Substitutions in a minibinder against a DUF2442 domain-containing protein

The target is a DUF2442 domain-containing protein from Alphaproteobacteria.

Target sequence: MIKLIRIEVCGPRALALYFSDGSHGEWSAEQILAHDTVLTRPLEREAYFRRAFIEAGALAWPNGLDFSARSLHEELARANKLKSAHAA

Starting minibinder: MSLEEKLEEVIEEQVYRILAKSFRKKGISEEEAEEFVKKIAKEFLKEVLKDKELVEFFLSLLKNPQQSSAHKKKVKKFLESFLKKKGKEFLLQ

Computed backbone of the complex, before any changes:
């Protein structure tokens, strides 16, 4: 099962996402901000954006905006932005 | 990946999200929690596959990365009903 295990803010609209299968990638909030909804609009403020957290393996913000880890993983893979851990 | 395998993954994710807090309160390790979730999801998938409306509902979750509160509440109600039928309601506490 794919879960988020770690997130890091790496830009004003970007997070580094780390998944339970050892993969990781950089995710941008730019496309969701373009929708300009009640739930996404606060992310325009960097201070609020940084309040992202992991809730039961999903990406979440305090106002209830949340995203499936499985979907984020698939999105990054599809965009060729998902990196695997190095083989030992 | 087959459609059934994709449905199983969505169901596992949803079951985990609903039960994770209860597992943590009970002191269940992450490894044990994932094993419980896999077993529950396989059993629940069998029931989901019998109902075209449930299949369509979980397929819609595959297409929509952002989760709505209405969808989360509906998954919880389905899972609670299923666990009660199986005598496993204690997992919700």
């Amino acid at each position: 099962m794919i879960k988020l295990i770690r997130i890091e803010v790496c830009g004003p609209r970007a997070l580094a996402l780390y998944f339970s299968d050892g993969s990781h990638g950089e995710w941008s909030a730019e496309q969701i901000l373009a929708h300009d909804t009640v739930l996404t609009r606060p992310l325009e403020r960097e201070a609020y954006f940084r309040r992202a957290f992991i809730e039961a393996g999903a990406l979440a913000w305090p106002n209830g905006l949340d995203f499936s880890a499985r979907s984020l993983h698939e999105e990054l893979a599809r965009a060729n932005k998902l990196k695997s851990a190095h083989a030992a | 990946m087959s459609l059934e395998e994709k449905l199983e993954e969505v169901i596992e994710e949803q079951v985990y999200r609903i039960l994770a807090k209860s597992f943590r309160k009970k002191g269940i390790s992450e490894e044990e929690a994932e094993e419980f979730v896999k077993k529950i999801a396989k059993e629940f998938l069998k029931e989901v596959l019998k109902d075209k409306e449930l299949v369509e509902f979980f397929l819609s979750l595959l297409k929509n990365p952002q989760q709505s509160s209405a969808h989360k509440k509906k998954v919880k109600k389905f899972l609670e009903s299923f666990l009660k039928k199986k005598g496993k309601e204690f997992l919700l506490q």

Every structure and outcome here is a computed prediction, and none has been measured.

1. The first design carries E12G, A20L and K72T. In the starting binder, the initial reference, Glu12 and Ala20 graze target Met1 and Ala56, respectively, and Lys72 forms a salt bridge with target Asp66. Predicted binding is reduced, so the substitutions are dropped. No reliable binding mode emerges, perhaps because threonine cannot replace the charge or glycine weakens helix 1.

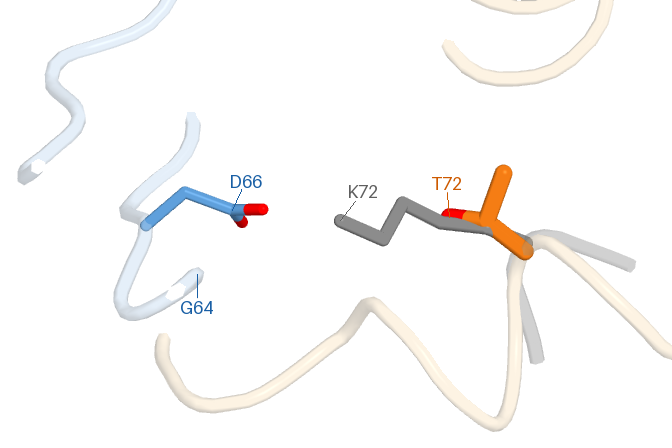
K72T near target Gly64 and Asp66, with the old side chain gray, the new one orange and target residues blue. These views use one predicted model apiece and draw its polar contacts as dashes; only those that persist from model to model count as bonds in the text.

2. Next come E13R, R17F and Q66K. Binder Glu13 hydrogen-bonds to target Ser68 and the backbone of Ala69 and Arg70, and pairs with Arg70's charge. Binder Arg17 lies against target Ala56 and Ala58 and bridges to Asp66, while binder Gln66 rests on target Leu65 and Phe67. The design scores far below the reference. Its placement is uncertain, but reversing the charge beside target Arg70 is a plausible cause.

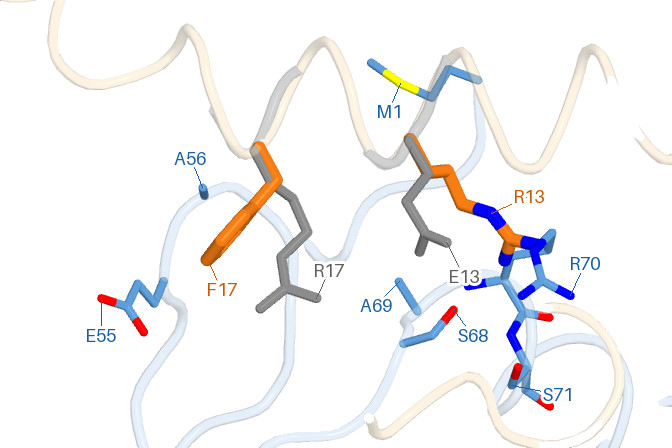
E13R and R17F overlaid on the reference pose, near target Ala56, Ser68 and Arg70.

3. E13F, R17L and E34A replace the binder's salt-bridge partners for target Arg70, Asp66 and Lys3, respectively. Predicted binding falls sharply. The binder finds no dependable position, probably because nonpolar side chains cannot satisfy these charged groups.

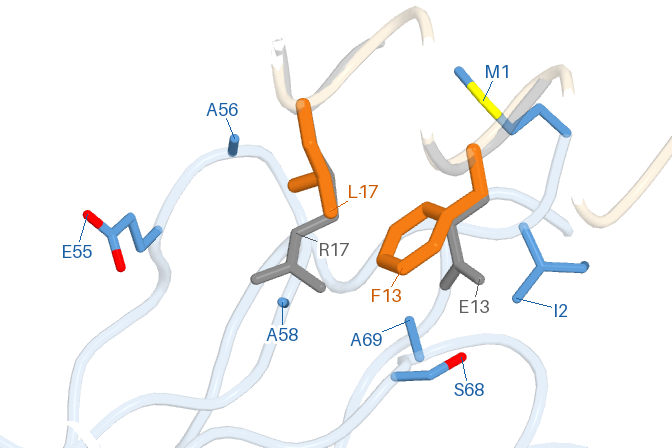
E13F and R17L overlaid on the reference pose, near target Ala56, Ala58 and Ser68.

4. This design combines K39E, K72R and F78Y. Of the original residues, only Lys72 has a steady partner, target Asp66. It scores level with the reference and is not kept. Arg72 preserves the salt bridge, suggesting that either positive residue serves here, although binder Pro65 loses its backbone hydrogen bond to target Ser68.

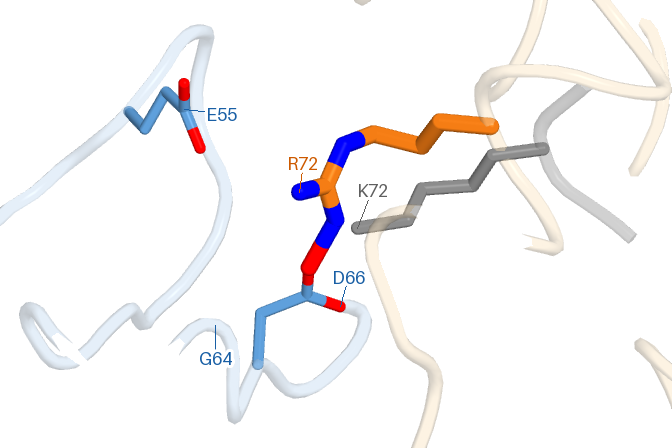
K72R beside target Glu55, Gly64 and Asp66.

5. E12S, Y16K and L61N are tried together. Binder Tyr16 lies against target Met1, Lys3 and Ala56, whereas Glu12 and Leu61 only brush target Met1 and Arg70. Predicted binding is greatly reduced. The complex cannot be modelled with confidence; a likely reason is that lysine removes an aromatic surface and brings a like charge toward target Lys3.

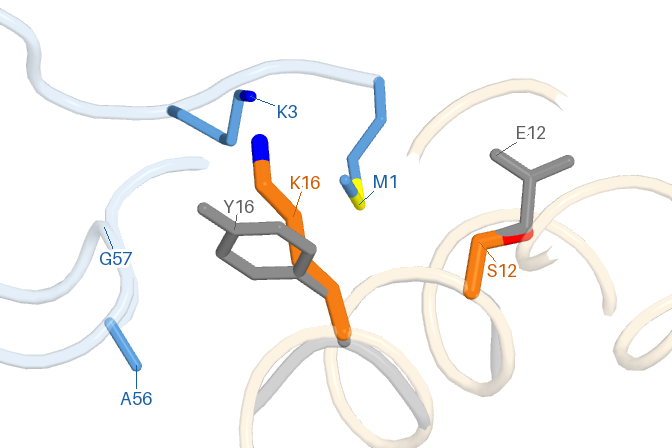
Y16K and E12S overlaid on the reference pose, near target Met1, Lys3 and Ala56.

6. E43V, Q66I and S69R change Gln66, which sits on target Leu65 and Phe67, and two residues without stable contacts. Predicted binding is essentially unchanged, and the reference stays. Ile66 meets target Ile32 and Phe67, and Arg69 hydrogen-bonds to the backbone of target Asn63. New contacts need not produce a net gain.

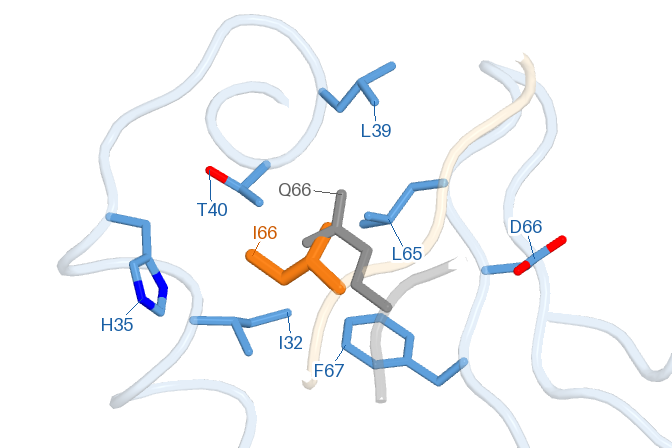
Q66I among target Ile32, His35, Leu65 and Phe67.

7. With E43K, F44Y and P65S, the only interface residue altered is Pro65, which touches target Ser71 and shares a backbone hydrogen bond with target Ser68. The design roughly ties with the reference and is set aside. Ser65 keeps the bond but not the packing, which suggests that the packing matters little.

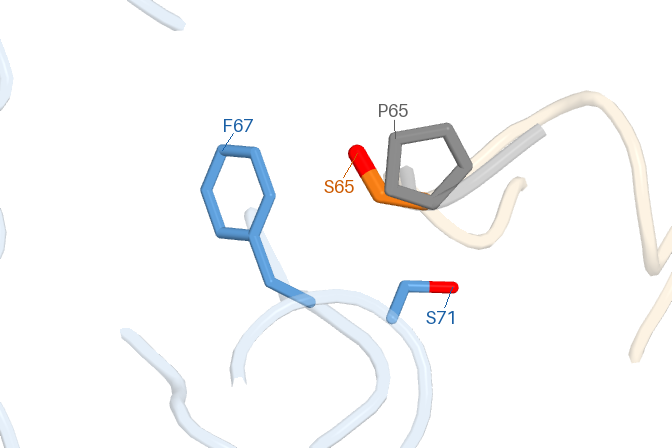
P65S beside target Phe67 and Ser71.

8. Q66M, F78Y and Q93N follow. Gln66 contacts target Leu65 and Phe67, while the other two have no lasting partner. Predicted binding holds about steady, and nothing is carried forward. Met66 covers the same target residues as glutamine, so a more hydrophobic side chain seems insufficient in itself.

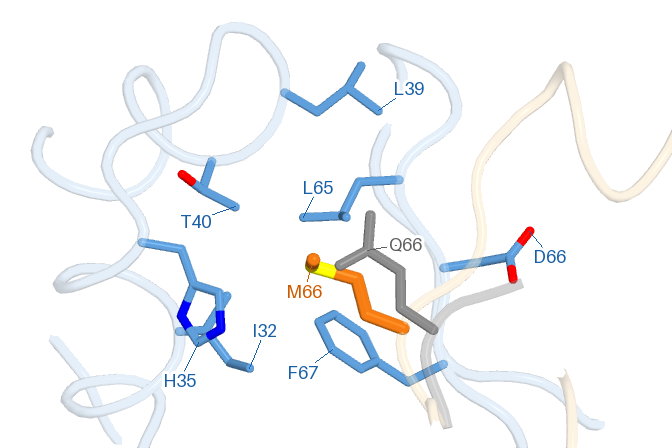
Q66M among target Ile32, Leu65 and Phe67.

9. R17Y, L61E and P65N alter Arg17, the partner of target Asp66, along with Leu61 near target Arg70 and Pro65 on target Ser71. The result is far below the reference. No trustworthy arrangement is found. Tyrosine's inability to form the salt bridge may be responsible, though the other substitutions could contribute.

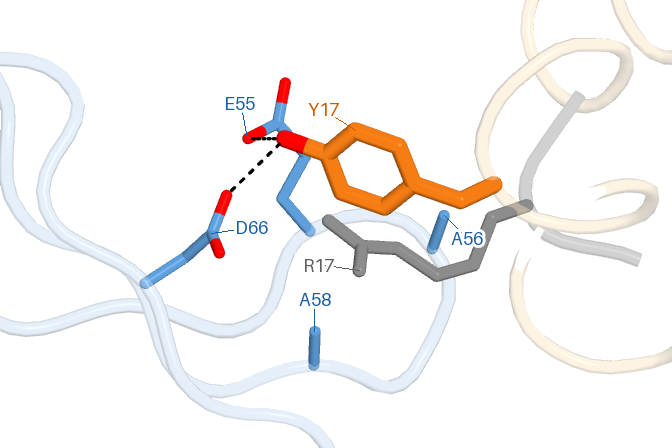
R17Y near target Glu55, Ala56, Ala58 and Asp66.

10. Q66I and S69R return, now with Q67G. Gln66 rests on target Leu65 and Phe67, Gln67 bonds backbone to backbone with target Asp66, and Ser69 has no steady contact. This design scores above the reference and replaces it. Ile66 nestles against target Ile32, His35 and Phe67, Gly67 keeps the backbone bond, and Arg69 hydrogen-bonds to the backbone of target Pro62 and Gly64. Binder Pro65 loses its bond to target Ser68, and Lys72 leaves target Asp66. Comparison with design 6 suggests that glycine helps the loop settle, although that design also carried E43V.

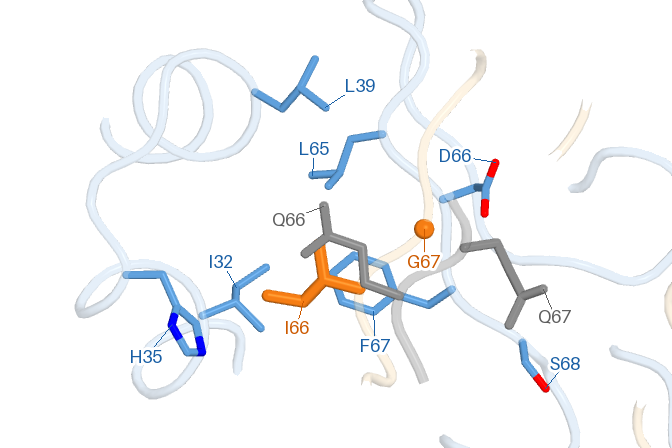
Q66I and Q67G near target Ile32, His35, Asp66 and Phe67.

11. The new reference receives E9L, K39E and K72R. Its Glu9 sits near the like charge of target Glu74, Lys39 has no stable partner, and Lys72 now pairs with target Glu55. Predicted binding is improved, and all three are kept. Leu9 skims target Arg70, and Arg72 bridges to target Asp66. Relief of repulsion is a likely explanation, since K39E and K72R brought no gain in design 4, but arginine may matter more beside the altered loop.

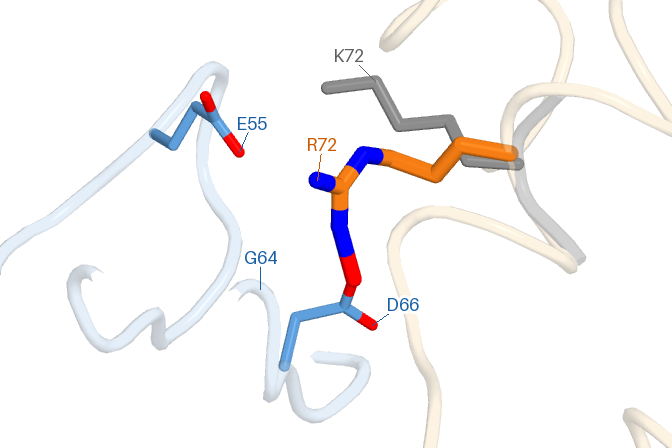
K72R with target Glu55, Gly64 and Asp66.

12. K63L, G67Q and S81K restore glutamine where Gly67 bonds to the backbone of target Asp66, and change two residues lacking steady contacts. The design scores above the reference and takes its place. The backbone bond persists, so it does not require glycine, and Leu63 and Lys81 gain no partners. The contacts do not explain the improvement.

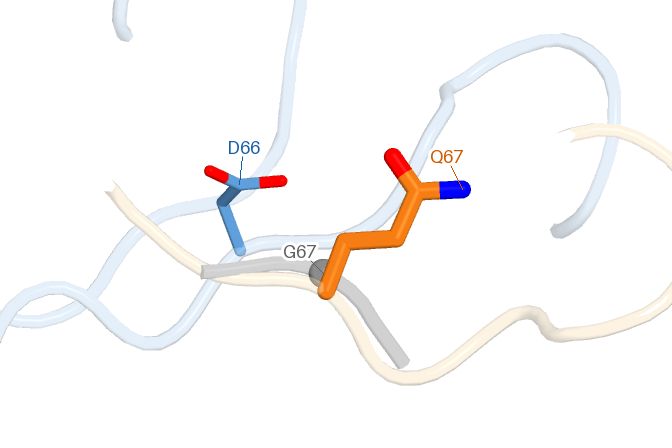
G67Q beside target Asp66.

13. E56K, I66Q and R69P come next. Glu56 has no regular contact, Ile66 lies on target Ile32, His35 and Phe67, and Arg69 bonds to target Pro62 and Gly64. Predicted binding drops steeply. Gln66 shifts to target Leu65 and Phe67, while Pro69, lacking a backbone NH, merely leans on target Gly64. Binder Glu13 also loses its bonds to the target backbone, so the disruption appears to spread.

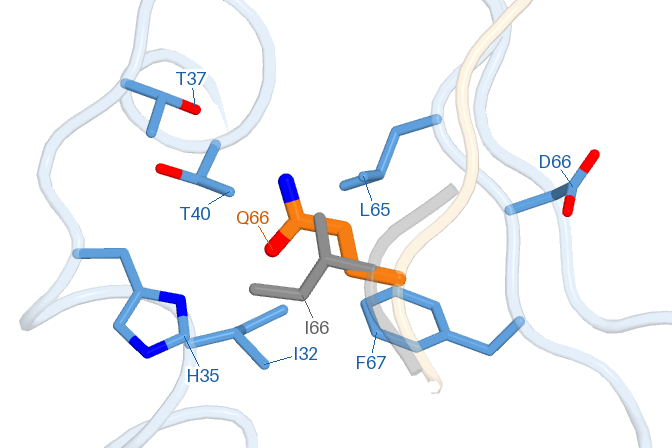
I66Q among target Ile32, His35, Leu65 and Phe67.

14. E34Q, P65I and I66T change the binder's Glu34, paired with target Lys3, its Pro65, now only lightly engaged, and its Ile66, against target Ile32, His35 and Phe67. The design falls far below the reference. Gln34 loses the salt bridge, Thr66 trades target His35 for Leu65, and Glu13 loses its bond to target Ala69. New packing, including Ile65 on target Phe67, apparently cannot compensate.

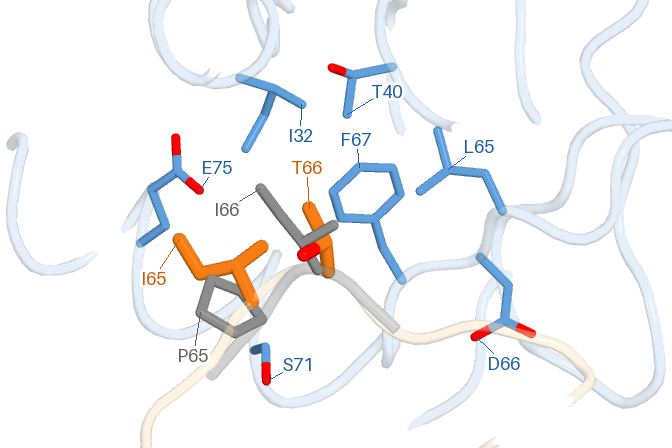
I66T and P65I near target Ile32, Leu65 and Phe67.

15. R17H, L61T and L62Q replace Arg17, which contacts target Ala56, Ala58 and Asp66, and two leucines that graze target Arg70. A large reduction in predicted binding follows. His17 retains only target Ala56, and binder Arg69 loses its bond to target Pro62. Thr61 and Gln62 remain peripheral. Histidine is probably too short and too weakly charged to stand in for arginine.

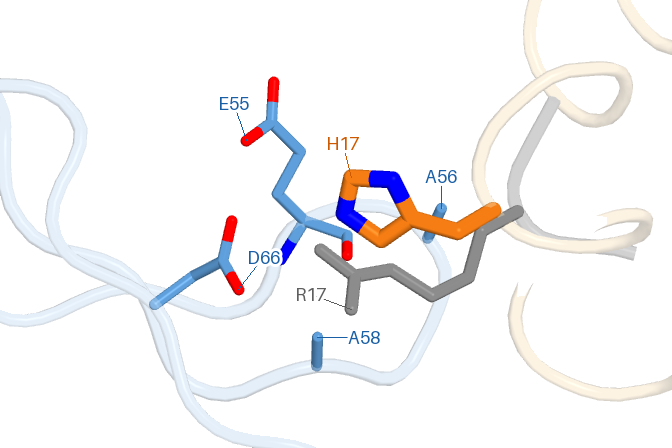
R17H near target Ala56, Ala58 and Asp66.

16. E13T, I66V and S68A each make a side chain smaller. Glu13 bonds to target Ser68, Ala69 and Arg70, Ile66 occupies the patch around target Phe67, and binder Ser68 brushes target Leu39, Gly64 and Asp66. This design scores far below the reference. Its position on the target is unresolved, plausibly because threonine has neither glutamate's reach nor its charge.

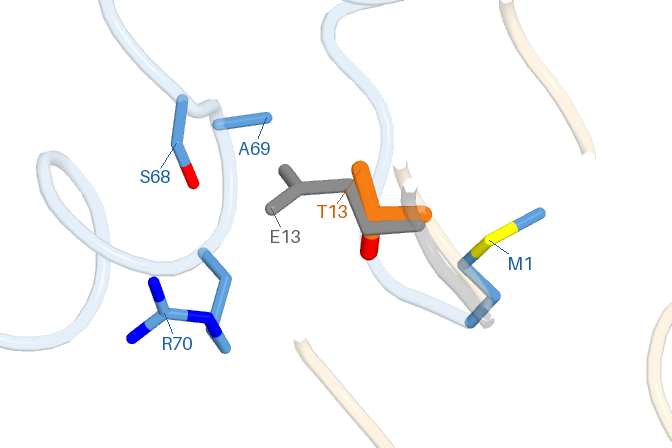
E13T overlaid on the reference pose, near target Ser68, Ala69 and Arg70.

17. Y16W, L61K and R69F alter Tyr16, on target Met1, Lys3 and Ala56, Leu61, near target Arg70, and Arg69, bonded to target Pro62 and Gly64. Predicted binding is much reduced. Trp16 keeps the packing and adds a hydrogen bond to the backbone of target Ala56, but Phe69 only grazes target Gly64. Losing the Arg69 bonds is the likeliest cost, though Lys61 also puts a positive charge near target Arg70.

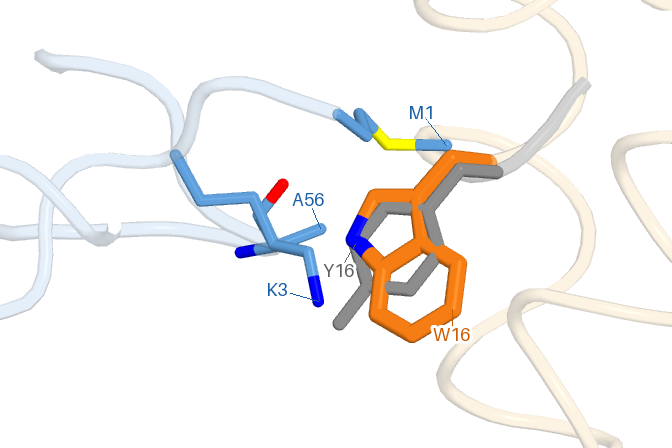
Y16W against target Met1, Lys3 and Ala56.

18. R69K, R72K and F78Y are all chemically conservative. Arg69 bonds to target Pro62 and Gly64, Arg72 pairs with target Asp66, and Phe78 has no steady contact. The design scores far below the reference. Lys69 rests on target Gly64 without the hydrogen bonds, and Lys72 turns to target Glu55. Since F78Y was tolerated in designs 4 and 8, arginine's shape and hydrogen bonding probably matter beyond its charge at one or both sites.

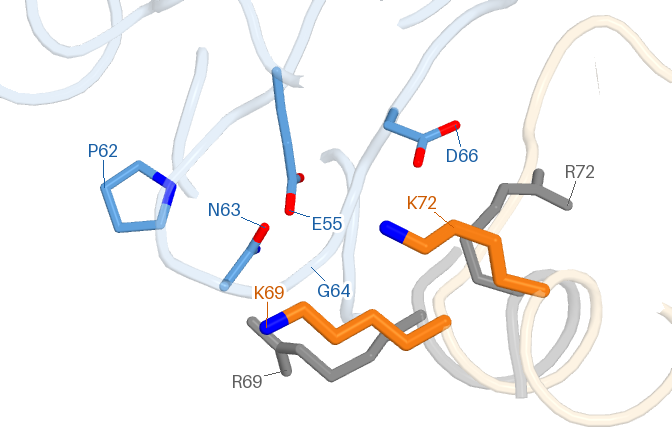
R69K and R72K near target Glu55, Pro62, Gly64 and Asp66.

The best overall is design 12, which carries E9L, K39E, K63L, Q66I, S69R, K72R and S81K. It scores far above the starting binder, and its interface is predicted with confidence.

Final sequence: MSLEEKLELVIEEQVYRILAKSFRKKGISEEEAEEFVKEIAKEFLKEVLKDKELVEFFLSLLLNPIQSRAHRKKVKKFLEKFLKKKGKEFLLQ

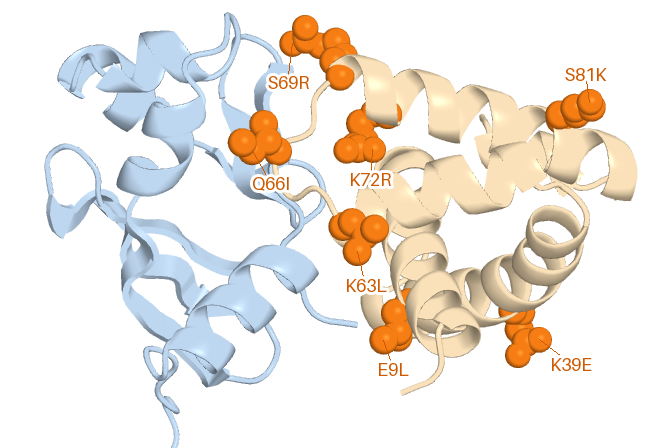
The final complex, with the target pale blue, the binder pale orange and side chains that differ from the start as orange spheres.

On binder helix 1, the predictions favor Glu13 to meet target Ser68 through Arg70, an aromatic residue such as Tyr16 against target Met1, Lys3 and Ala56, and Arg17 to reach target Asp66. On helix 2, acidic Glu30 and Glu34 pair with target Lys3. In the binder's loop and helix 4, the favored combination is hydrophobic Ile66 against target Ile32, His35 and Phe67, a backbone bond from position 67 to target Asp66, Arg69 along the target backbone at Pro62 and Gly64, and Arg72 paired with target Asp66.

The predictions disfavor replacing binder Glu13 or Arg17, putting lysine at position 16, and making position 66 polar or replacing Arg69 once that pair is in place. An acidic residue at position 9, near target Glu74, also appears best avoided. Because every design changes several residues at once, these preferences are inferences from combinations.